Target: the type IV secretion system putative lipoprotein VirB7, from Bacteroidaceae.

Target sequence: MRKILYLLLLMVGLAGCRSSKQAAGIAVPETAHYLSSRLQLTIPSGTNGSITTGGTMKMKGGERVQLSILMPILRTEIARLEITPDEILLVDRMNKRYVRASRSELNDILPKEARFSKLEKLLLDASLPEGKSELSGKELGIPSLEKAKVRLYDFSSKEFVMTPTEISDRYTQVPLTELLNMLTKL

Starting binder sequence: DEFEFDEDDPDLLDDPEKVLDILQEKGGMSSSEVKRFFRKYREFFYKIFGFDPNPNSLSGQIRELLSR

Here is the predicted structure of the unmutated complex.
């Protein structure tokens, strides 16, 4: 029954696909905009419980968003989600596995409004003084976190060095089909 | 700062003996508490990634150390 529900959600997402008709402007060099914050991720666990863990959000406008999840006590990164206009990279450092999915591979599954520019606008709007800083995984376009909540706080616009995620050869790539299994097991 | 990132050992998760020492010394955790801690994060990773843990994962390596 859950598989039918997720298939219906995917079909609704595809049917709701819309394109913005923006006039093609003259390309002007744009100063990169930086946004960072702390995050708190809460996921339902068991009947009445939840799992809460902390992390960071880092964004370089037009280029990359990195969400990092830290383990309490150890205070080291255990998971990372990296999003660019061209791909999504999900890294599991506890199990040394990752999923890499190109934008073209995802276009048949996700609606076109799930674009990098929409995520960028969502994060920028959340950073405003009266902005919505508590977001569901659905609002962030992260299907595996649909029932979770992300709280962003301690925003900063200071410039920082953003390094693309590097994955050592000790990691095993998990096929895109297993990412689709994550969508059906929520 | 509750969520400071520890940069003193960037490869910490590759050293299960050090992870265990930190959890037991700084965290004050018994062996059963460490096992519950990693079971909680196994569930967390299953909800995020949707697949079973690797037997050679950090949690599997910690469980091996605790069986000695």
């Amino acid at each position: 029954m859950r598989k039918i529900l997720y298939l219906l959600l995917l079909m609704v997402g595809l049917a709701g696909c819309r394109s913005s008709k923006q006039a093609a402007g003259i390309a002007v060099p744009e100063t990169a905009h930086y946004l960072s914050s702390r995050l708190q991720l809460t996921i339902p666990s068991g009947t009445n419980g939840s799992i809460t863990t902390g992390g960071t959000m880092k964004m370089k406008g037009g280029e990359r968003v990195q969400l990092s999840i830290l383990m309490p006590i150890l205070r080291t990164e255990i998971a990372r989600l990296e999003i660019t206009p061209d791909e999504i990279l999900l890294v599991d450092r506890m199990n040394k596995r990752y999923v890499r999915a190109s934008r073209s591979e995802l276009n048949d599954i996700l609606p076109k409004e799930a674009r990098f520019s929409k995520l960028e606008k969502l994060l920028l709007d959340a950073s405003l003084p009266e902005g919505k800083s508590e977001l569901s995984g659905k609002e962030l376009g992260i299907p595996s976190l649909e029932k979770a909540k992300v709280r962003l706080y301690d925003f900063s616009s200071k410039e920082f060095v953003m390094t693309p995620t590097e994955i050592s050869d000790r990691y095993t790539q998990v096929p895109l089909t297993e990412l689709l299994n994550m969508l059906t097991k929520l | 700062d509750e969520f400071e990132f520890d940069e003193d050992d960037p490869d910490l998760l590759d050293d299960p003996e050090k992870v265990l020492d930190i959890l037991q010394e700084k965290g004050g955790m018994s062996s059963s508490e460490v096992k519950r801690f990693f079971r909680k994060y196994r569930e967390f990773f299953y909800k995020i990634f949707g697949f079973d843990p690797n037997p050679n994962s950090l949690s599997g390596q910690i469980r091996e150390l605790l069986s000695r």

All structures and binding outcomes here are computed, and none has been measured.

## Mutant 1: K47F

Lys47, in the binder's second helix, grazes the target's Pro44, Ser144 and Leu186. Before K47F goes on an order sheet, does it hurt binding?

Prediction: No, it is essentially neutral. Phe47 packs against the target's Ile43, Pro44 and Leu145, with no evident benefit. The starting binder remains the reference, the best design so far.

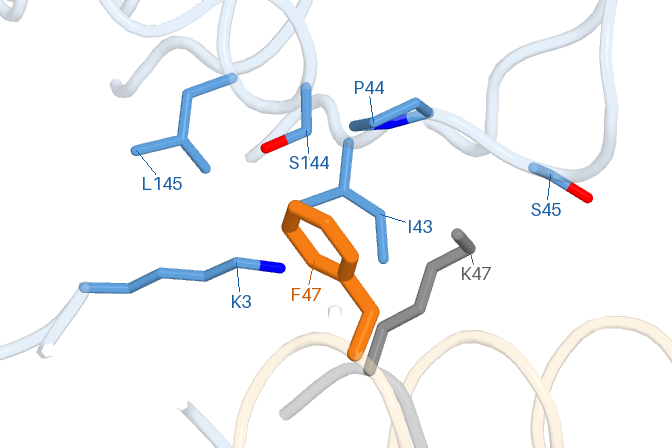
K47F near the target's Ile43, Pro44 and Leu145, with the old side chain gray, the new one orange and target residues blue. Only one of the repeated predictions is pictured each time, with dashes for its possible hydrogen bonds; some don't hold up in repeat predictions, and the text doesn't count them.

## Mutant 2: F49V

Phe49, also in helix 2, rests on the target's Leu90, Val91 and Asp92. Does F49V undermine what the reference does well?

Prediction: Yes, it undermines it. No reliable binding pose emerges. Valine is probably too short to cover the surface that the ring does.

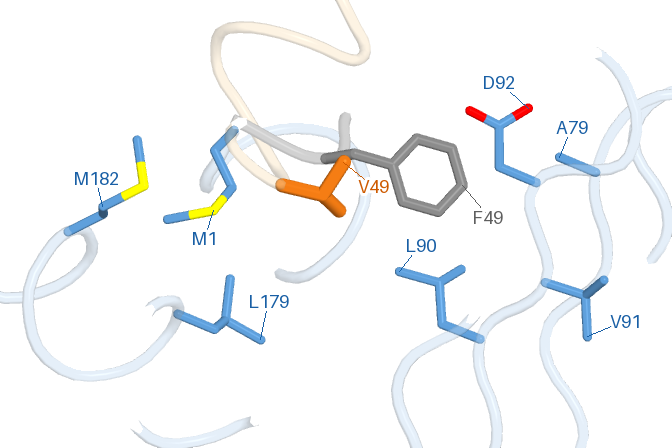
F49V beside the target's Leu90, Val91 and Asp92.

## Mutant 3: I48L

Neighboring Ile48 only brushes the target's Leu145. Is the effect of I48L on affinity enhancing, neutral or detrimental?

Prediction: Neutral, so the reference stands. Leu48 meets the target's Ile43, while binder Leu12 loses the target's Leu74. Two hydrophobic side chains of equal size seem interchangeable here.

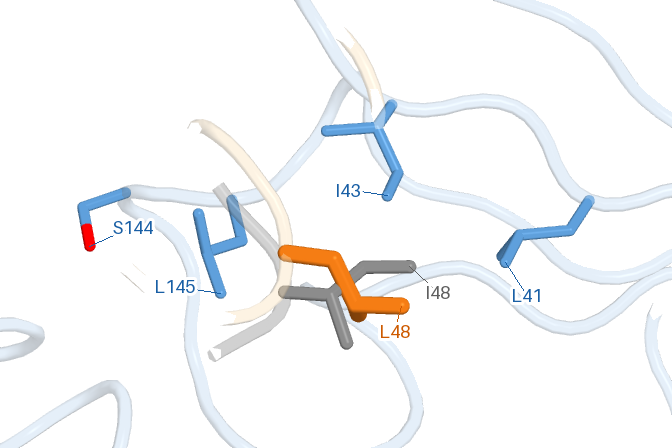
I48L with the target's Leu41, Ile43 and Leu145.

## Mutant 4: I48Q

What would you expect if the same Ile48, lightly touching the target's Leu145, received the mutation I48Q?

Prediction: Weaker binding, likely. The mutant cannot be placed with confidence. Since leucine is tolerated, the polar amide probably suits these greasy surroundings poorly.

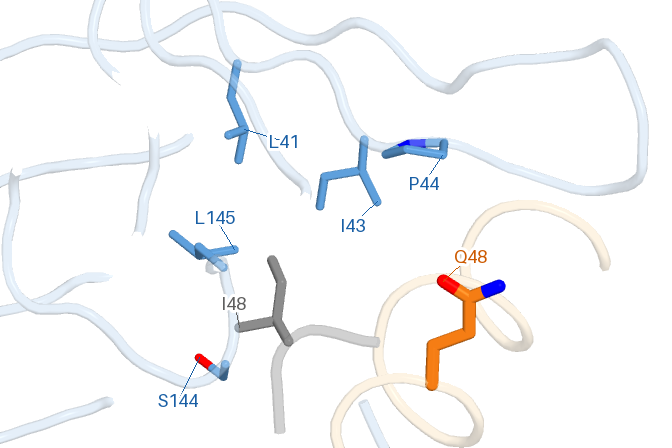
I48Q laid onto the reference pose, near the target's Ile43 and Leu145.

## Mutant 5: E43L

Glu43, in helix 2, skims the target's Ser45 and Gly46. Would you tag E43L better, worse or tie?

Prediction: Tie, and the reference is unchanged. Leu43 just reaches the target's Ile51, and binder Lys47 gains contact with the target's Ser45. The position seems too peripheral for a hydrophobic residue to pay off.

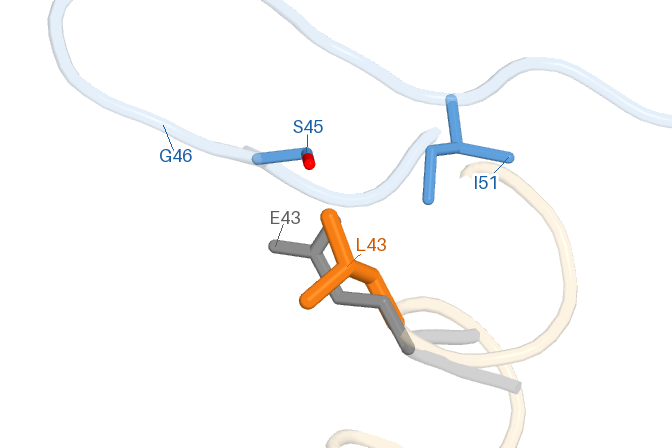
E43L near the target's Ser45, Gly46 and Ile51.

## Mutant 6: F45M

Phe45, in helix 2, sits against the target's Ile78, Ala79, Asp92 and Met94. Would ordering F45M cost us any binding?

Prediction: No, it actually helps, and this mutant becomes the reference. Met45 touches the same four residues, so the contacts alone do not explain the gain. A flexible chain may fit among them more comfortably than a rigid ring.

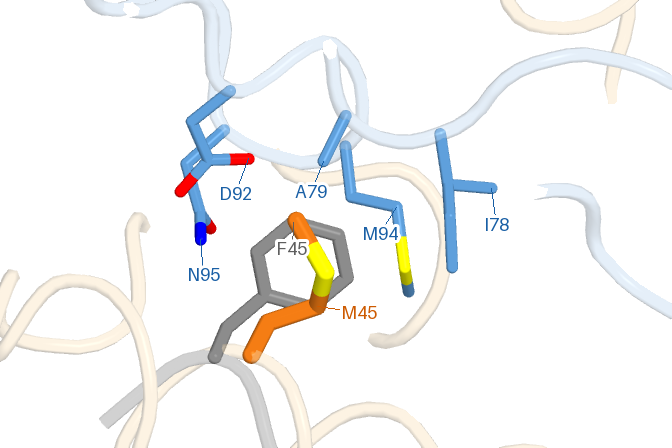
F45M among the target's Ile78, Ala79, Asp92 and Met94.

## Mutant 7: N54K

Asn54, in a binder loop, has slight contact with the target's Asn95 and Arg97. Does N54K undercut the reference?

Prediction: No, it keeps pace, without replacing it. Lys54 finds no lasting partner. Binder Phe37 and Phe38 lose the target's Met71, and binder Leu23 loses the target's Leu74, at no apparent cost.

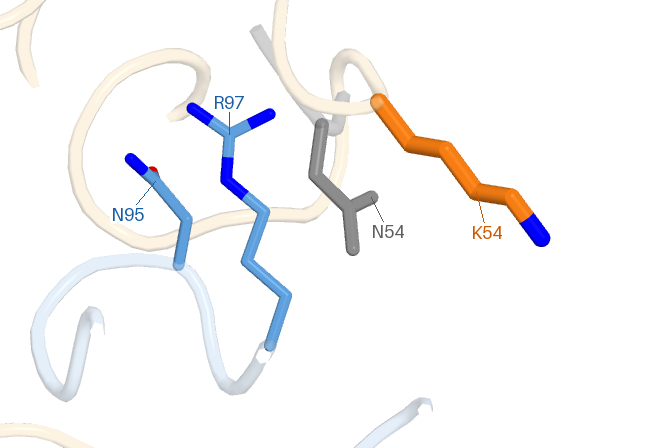
N54K near the target's Asn95 and Arg97.

## Mutant 8: G50V

Gly50, in the loop after helix 2, grazes the target's Met182 and Leu186. How would you classify G50V: enhancing, neutral or detrimental?

Prediction: Detrimental. Val50 packs on the target's Asn181 and Met182, and binder Met29 reaches the target's Ile73, yet these additions do not help. The turn may need a backbone shape that glycine adopts more easily than valine.

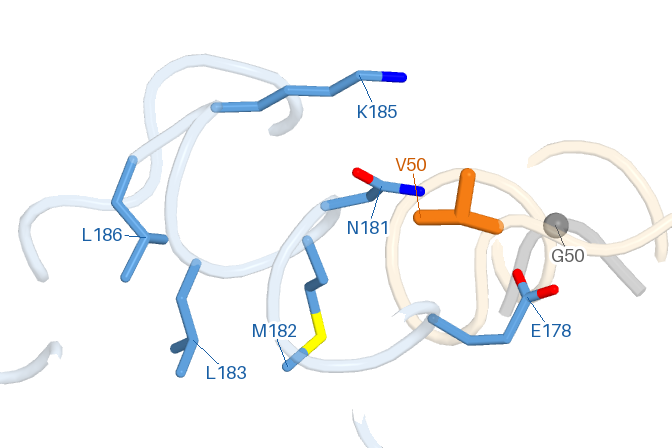
G50V beside the target's Asn181, Met182 and Leu186.

## Mutant 9: G27V+K40E+L58I

Gly27 in helix 1 brushes the target's Ile73, Lys40 in helix 2 leans on its Ile51, and Leu58 in helix 3 grazes its Met94. What would you expect from G27V+K40E+L58I?

Prediction: Stronger binding, probably, and all three mutations enter the reference. Val27 packs on the target's Ile73, while Glu40 eases away from its Ile51. Ile58 rests on the target's Met94 and makes a backbone hydrogen bond to it. Better hydrophobic packing may account for the gain, but no single mutation can be credited.

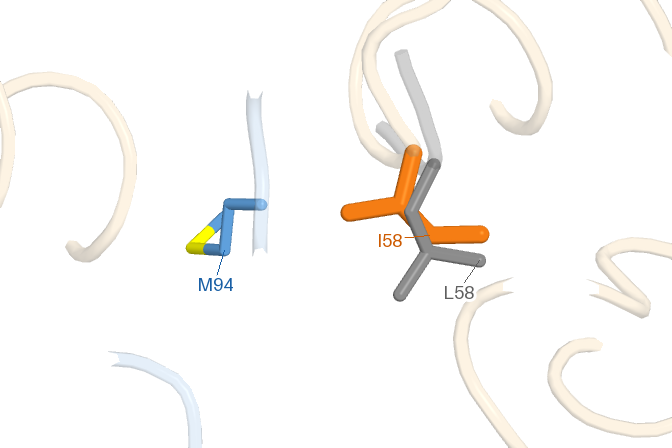
L58I beside the target's Met94.

## Mutant 10: E4V+E7Y+F38Y

Glu4 and Glu7, in the binder's N-terminal loop, hold no steady contacts, while Phe38 in helix 2 lies on the target's Met71. Is E4V+E7Y+F38Y better, worse or a tie?

Prediction: Worse, by a wide margin. Val4 brushes the target's Arg75, Tyr7 meets its Leu70 and Arg75, and Tyr38 covers its Met71 and Met94. However, binder Val19, Met45 and Phe51 lose the target's Leu74, Ala79 and Leu179, respectively. Those losses may outweigh the gains, though the responsible mutation is unclear.

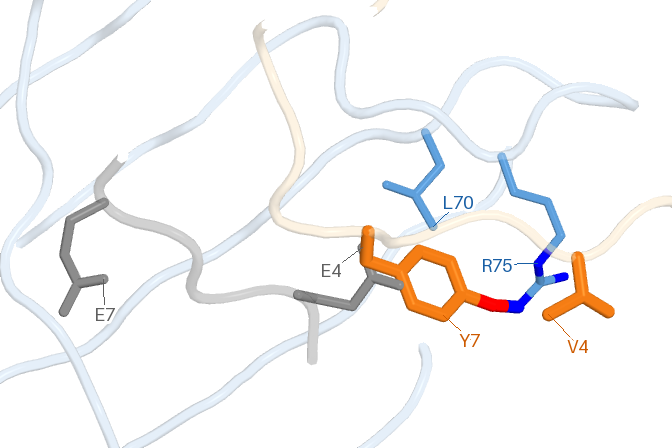
E7Y and E4V near the target's Leu70 and Arg75, with the old binder laid onto the new pose.

## Mutant 11: L23Y

Leu23, in helix 1, packs against the target's Leu74. Before we order L23Y, does it hurt binding?

Prediction: Yes, binding suffers badly. Tyr23 touches the target's Met71 and Leu74 and hydrogen-bonds to the backbone of its Pro72. But the pose shifts, and binder Phe37 loses the target's Met71 and Ile73. The ring may be too bulky for this spot.

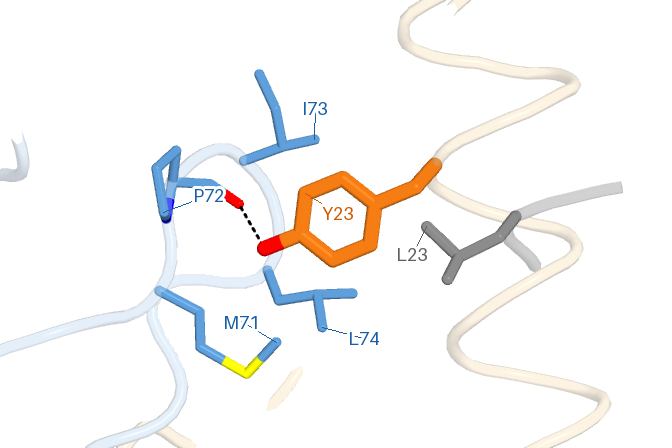
L23Y against the target's Met71, Pro72, Ile73 and Leu74.

## Mutant 12: D11G

Asp11, in the N-terminal loop, has no persistent target contact. Does D11G undermine the reference?

Prediction: No, it builds on it and becomes the new reference. Gly11 has no steady partner either, but binder Glu7 now packs on the target's Thr76 and Glu77, despite sharing the latter's charge. Glycine may give the loop freedom to settle against the target.

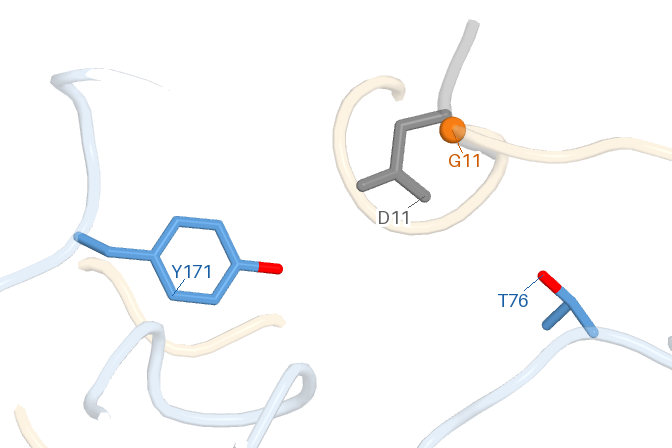
D11G near the target's Thr76 and Tyr171.

## Mutant 13: L12F+L23Y+Y41L

Loop residue Leu12 touches the target's Leu74 and Thr76, and Leu23 shares that Leu74. Tyr41, in helix 2, spans the target's Ile51, Met71, Pro72, Ile78 and Met94. Is L12F+L23Y+Y41L enhancing, neutral or detrimental?

Prediction: Strongly detrimental. Phe12 keeps the same partners, and Tyr23 again hydrogen-bonds to the target's Pro72 backbone. Leu41 retains only the target's Met71 and Met94. L23Y, already very costly alone, could explain much of the drop.

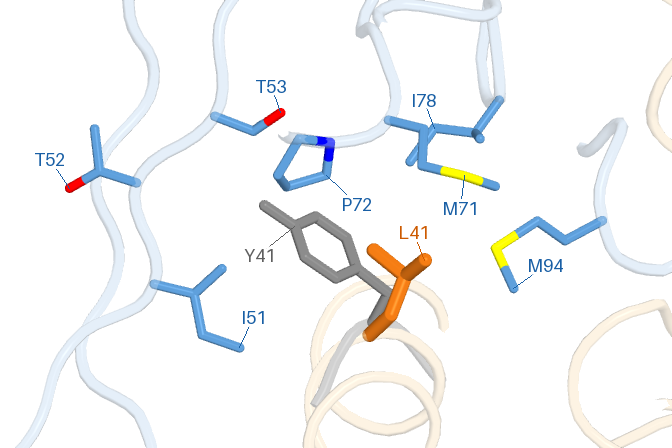
Y41L among the target's Ile51, Met71, Pro72, Ile78 and Met94.

## Mutant 14: Y41L

What would you expect from Y41L alone, replacing the ring that reaches from the target's Ile51 to its Met94?

Prediction: Weaker binding, likely. Leu41 keeps the target's Met71 and Met94 but gives up its Ile51, Pro72 and Ile78. A new salt bridge from binder Asp14 to the target's Lys96 does not compensate. This broad patch appears to need the larger side chain.

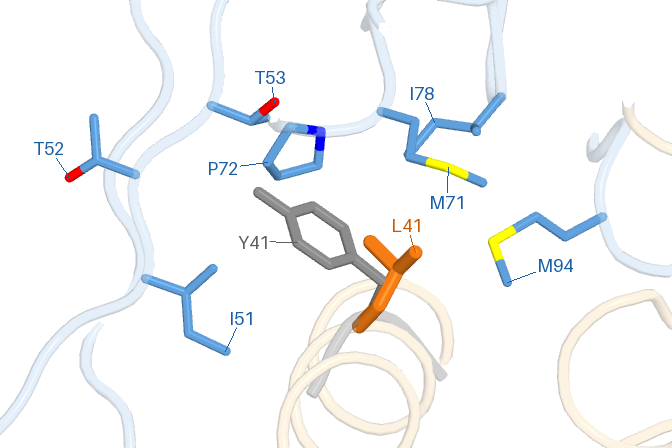
Y41L with the target's Ile51, Met71, Pro72 and Ile78.

## Mutant 15: L23Y

Leu23 still rests on the target's Leu74, but the reference now carries Gly11. Would you tag L23Y better, worse or tie in this setting?

Prediction: Much worse. Tyr23 packs on the target's Met71, Ile73 and Leu74 and bonds to its Pro72 backbone, while binder Asp8 loses a backbone hydrogen bond to the target's Arg75. The contacts hardly explain so large a penalty, but crowding remains plausible.

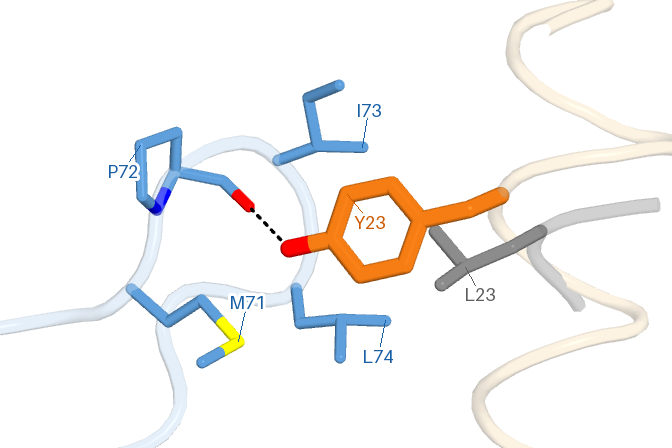
L23Y beside the target's Met71, Pro72, Ile73 and Leu74.

## Mutant 16: I48V

In the current reference, Ile48 of helix 2 packs on the target's Ile4. If I48V goes on the order sheet, does binding suffer?

Prediction: Yes, it suffers. Val48 still touches the target's Ile4, but binder Tyr46 and Phe49 lose the target's Leu186 and Val91, respectively. Taken with leucine and glutamine, this suggests that both size and hydrophobicity matter here.

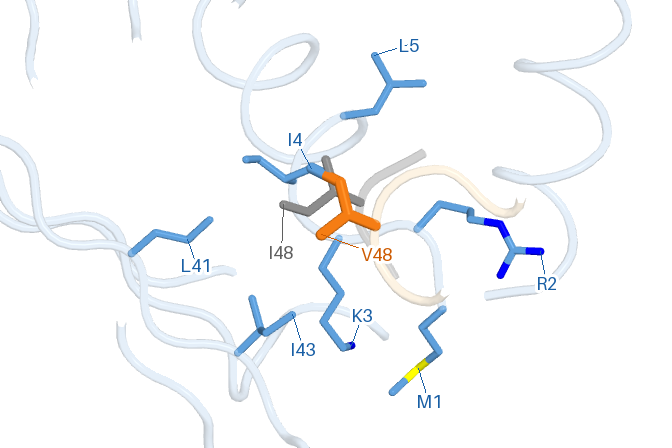
I48V near the target's Ile4, Leu41 and Ile43.

## Mutant 17: E4V+L12F+L23Y

Glu4 grazes the target's Arg38, Leu12 lies on its Leu74 and Thr76, and Leu23 also meets that Leu74. Does E4V+L12F+L23Y undermine the reference?

Prediction: Yes, severely. No dependable pose is found. L23Y is the likeliest cause, although the other two mutations are never tested alone.

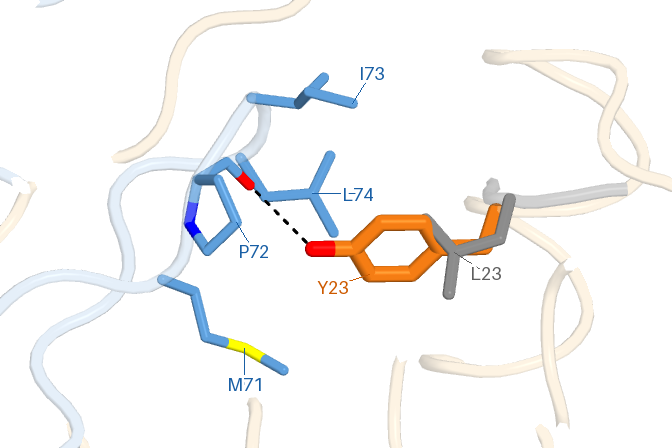
L23Y near the target's Met71, Pro72, Ile73 and Leu74.

## What the target wants

The best design is mutant 12, which carries D11G+G27V+K40E+F45M+L58I. It is predicted to bind far better than the start, with a confidently modelled interface.

Final binder sequence: DEFEFDEDDPGLLDDPEKVLDILQEKVGMSSSEVKRFFREYREFMYKIFGFDPNPNSISGQIRELLSR

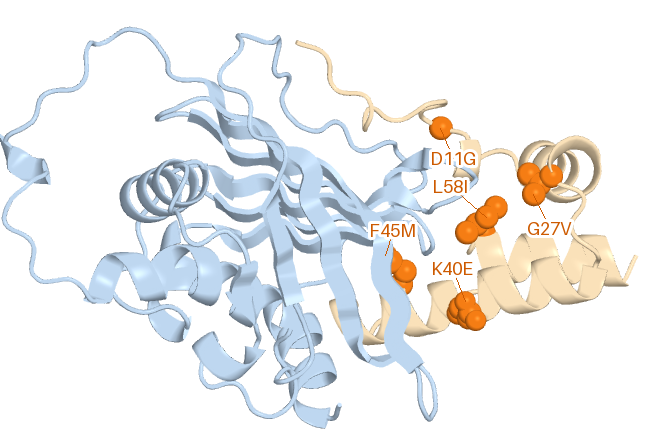
The final complex, with the target pale blue, the binder pale orange and side chains that differ from the start as orange spheres.

The predictions favor a hydrophobic face on binder helix 2. They prefer a broad aromatic at 41 over the target's Met71 and Ile78, methionine at 45 by its Ala79 and Met94, isoleucine or leucine at 48, and phenylalanine at 49 against its Leu90 and Val91. Binder Phe44 and Phe51 extend this surface but are untested.

Aliphatic binder residues at 12, 19, 22, 23 and 27 cover the target's Ile73 and Leu74, while binder Ile58 holds the target's Met94. At the edges, binder Asp1, Asp8 and Asp14 form modelled salt bridges with the target's Lys158, Arg75 and Arg170. Glycine is favored at binder loop positions 11 and 50.

Above all, the predictions argue against tyrosine at binder position 23. They also disfavor shrinking 41, 48 or 49 and making 48 polar, and they show no reward for added hydrophobicity at 43 or 47.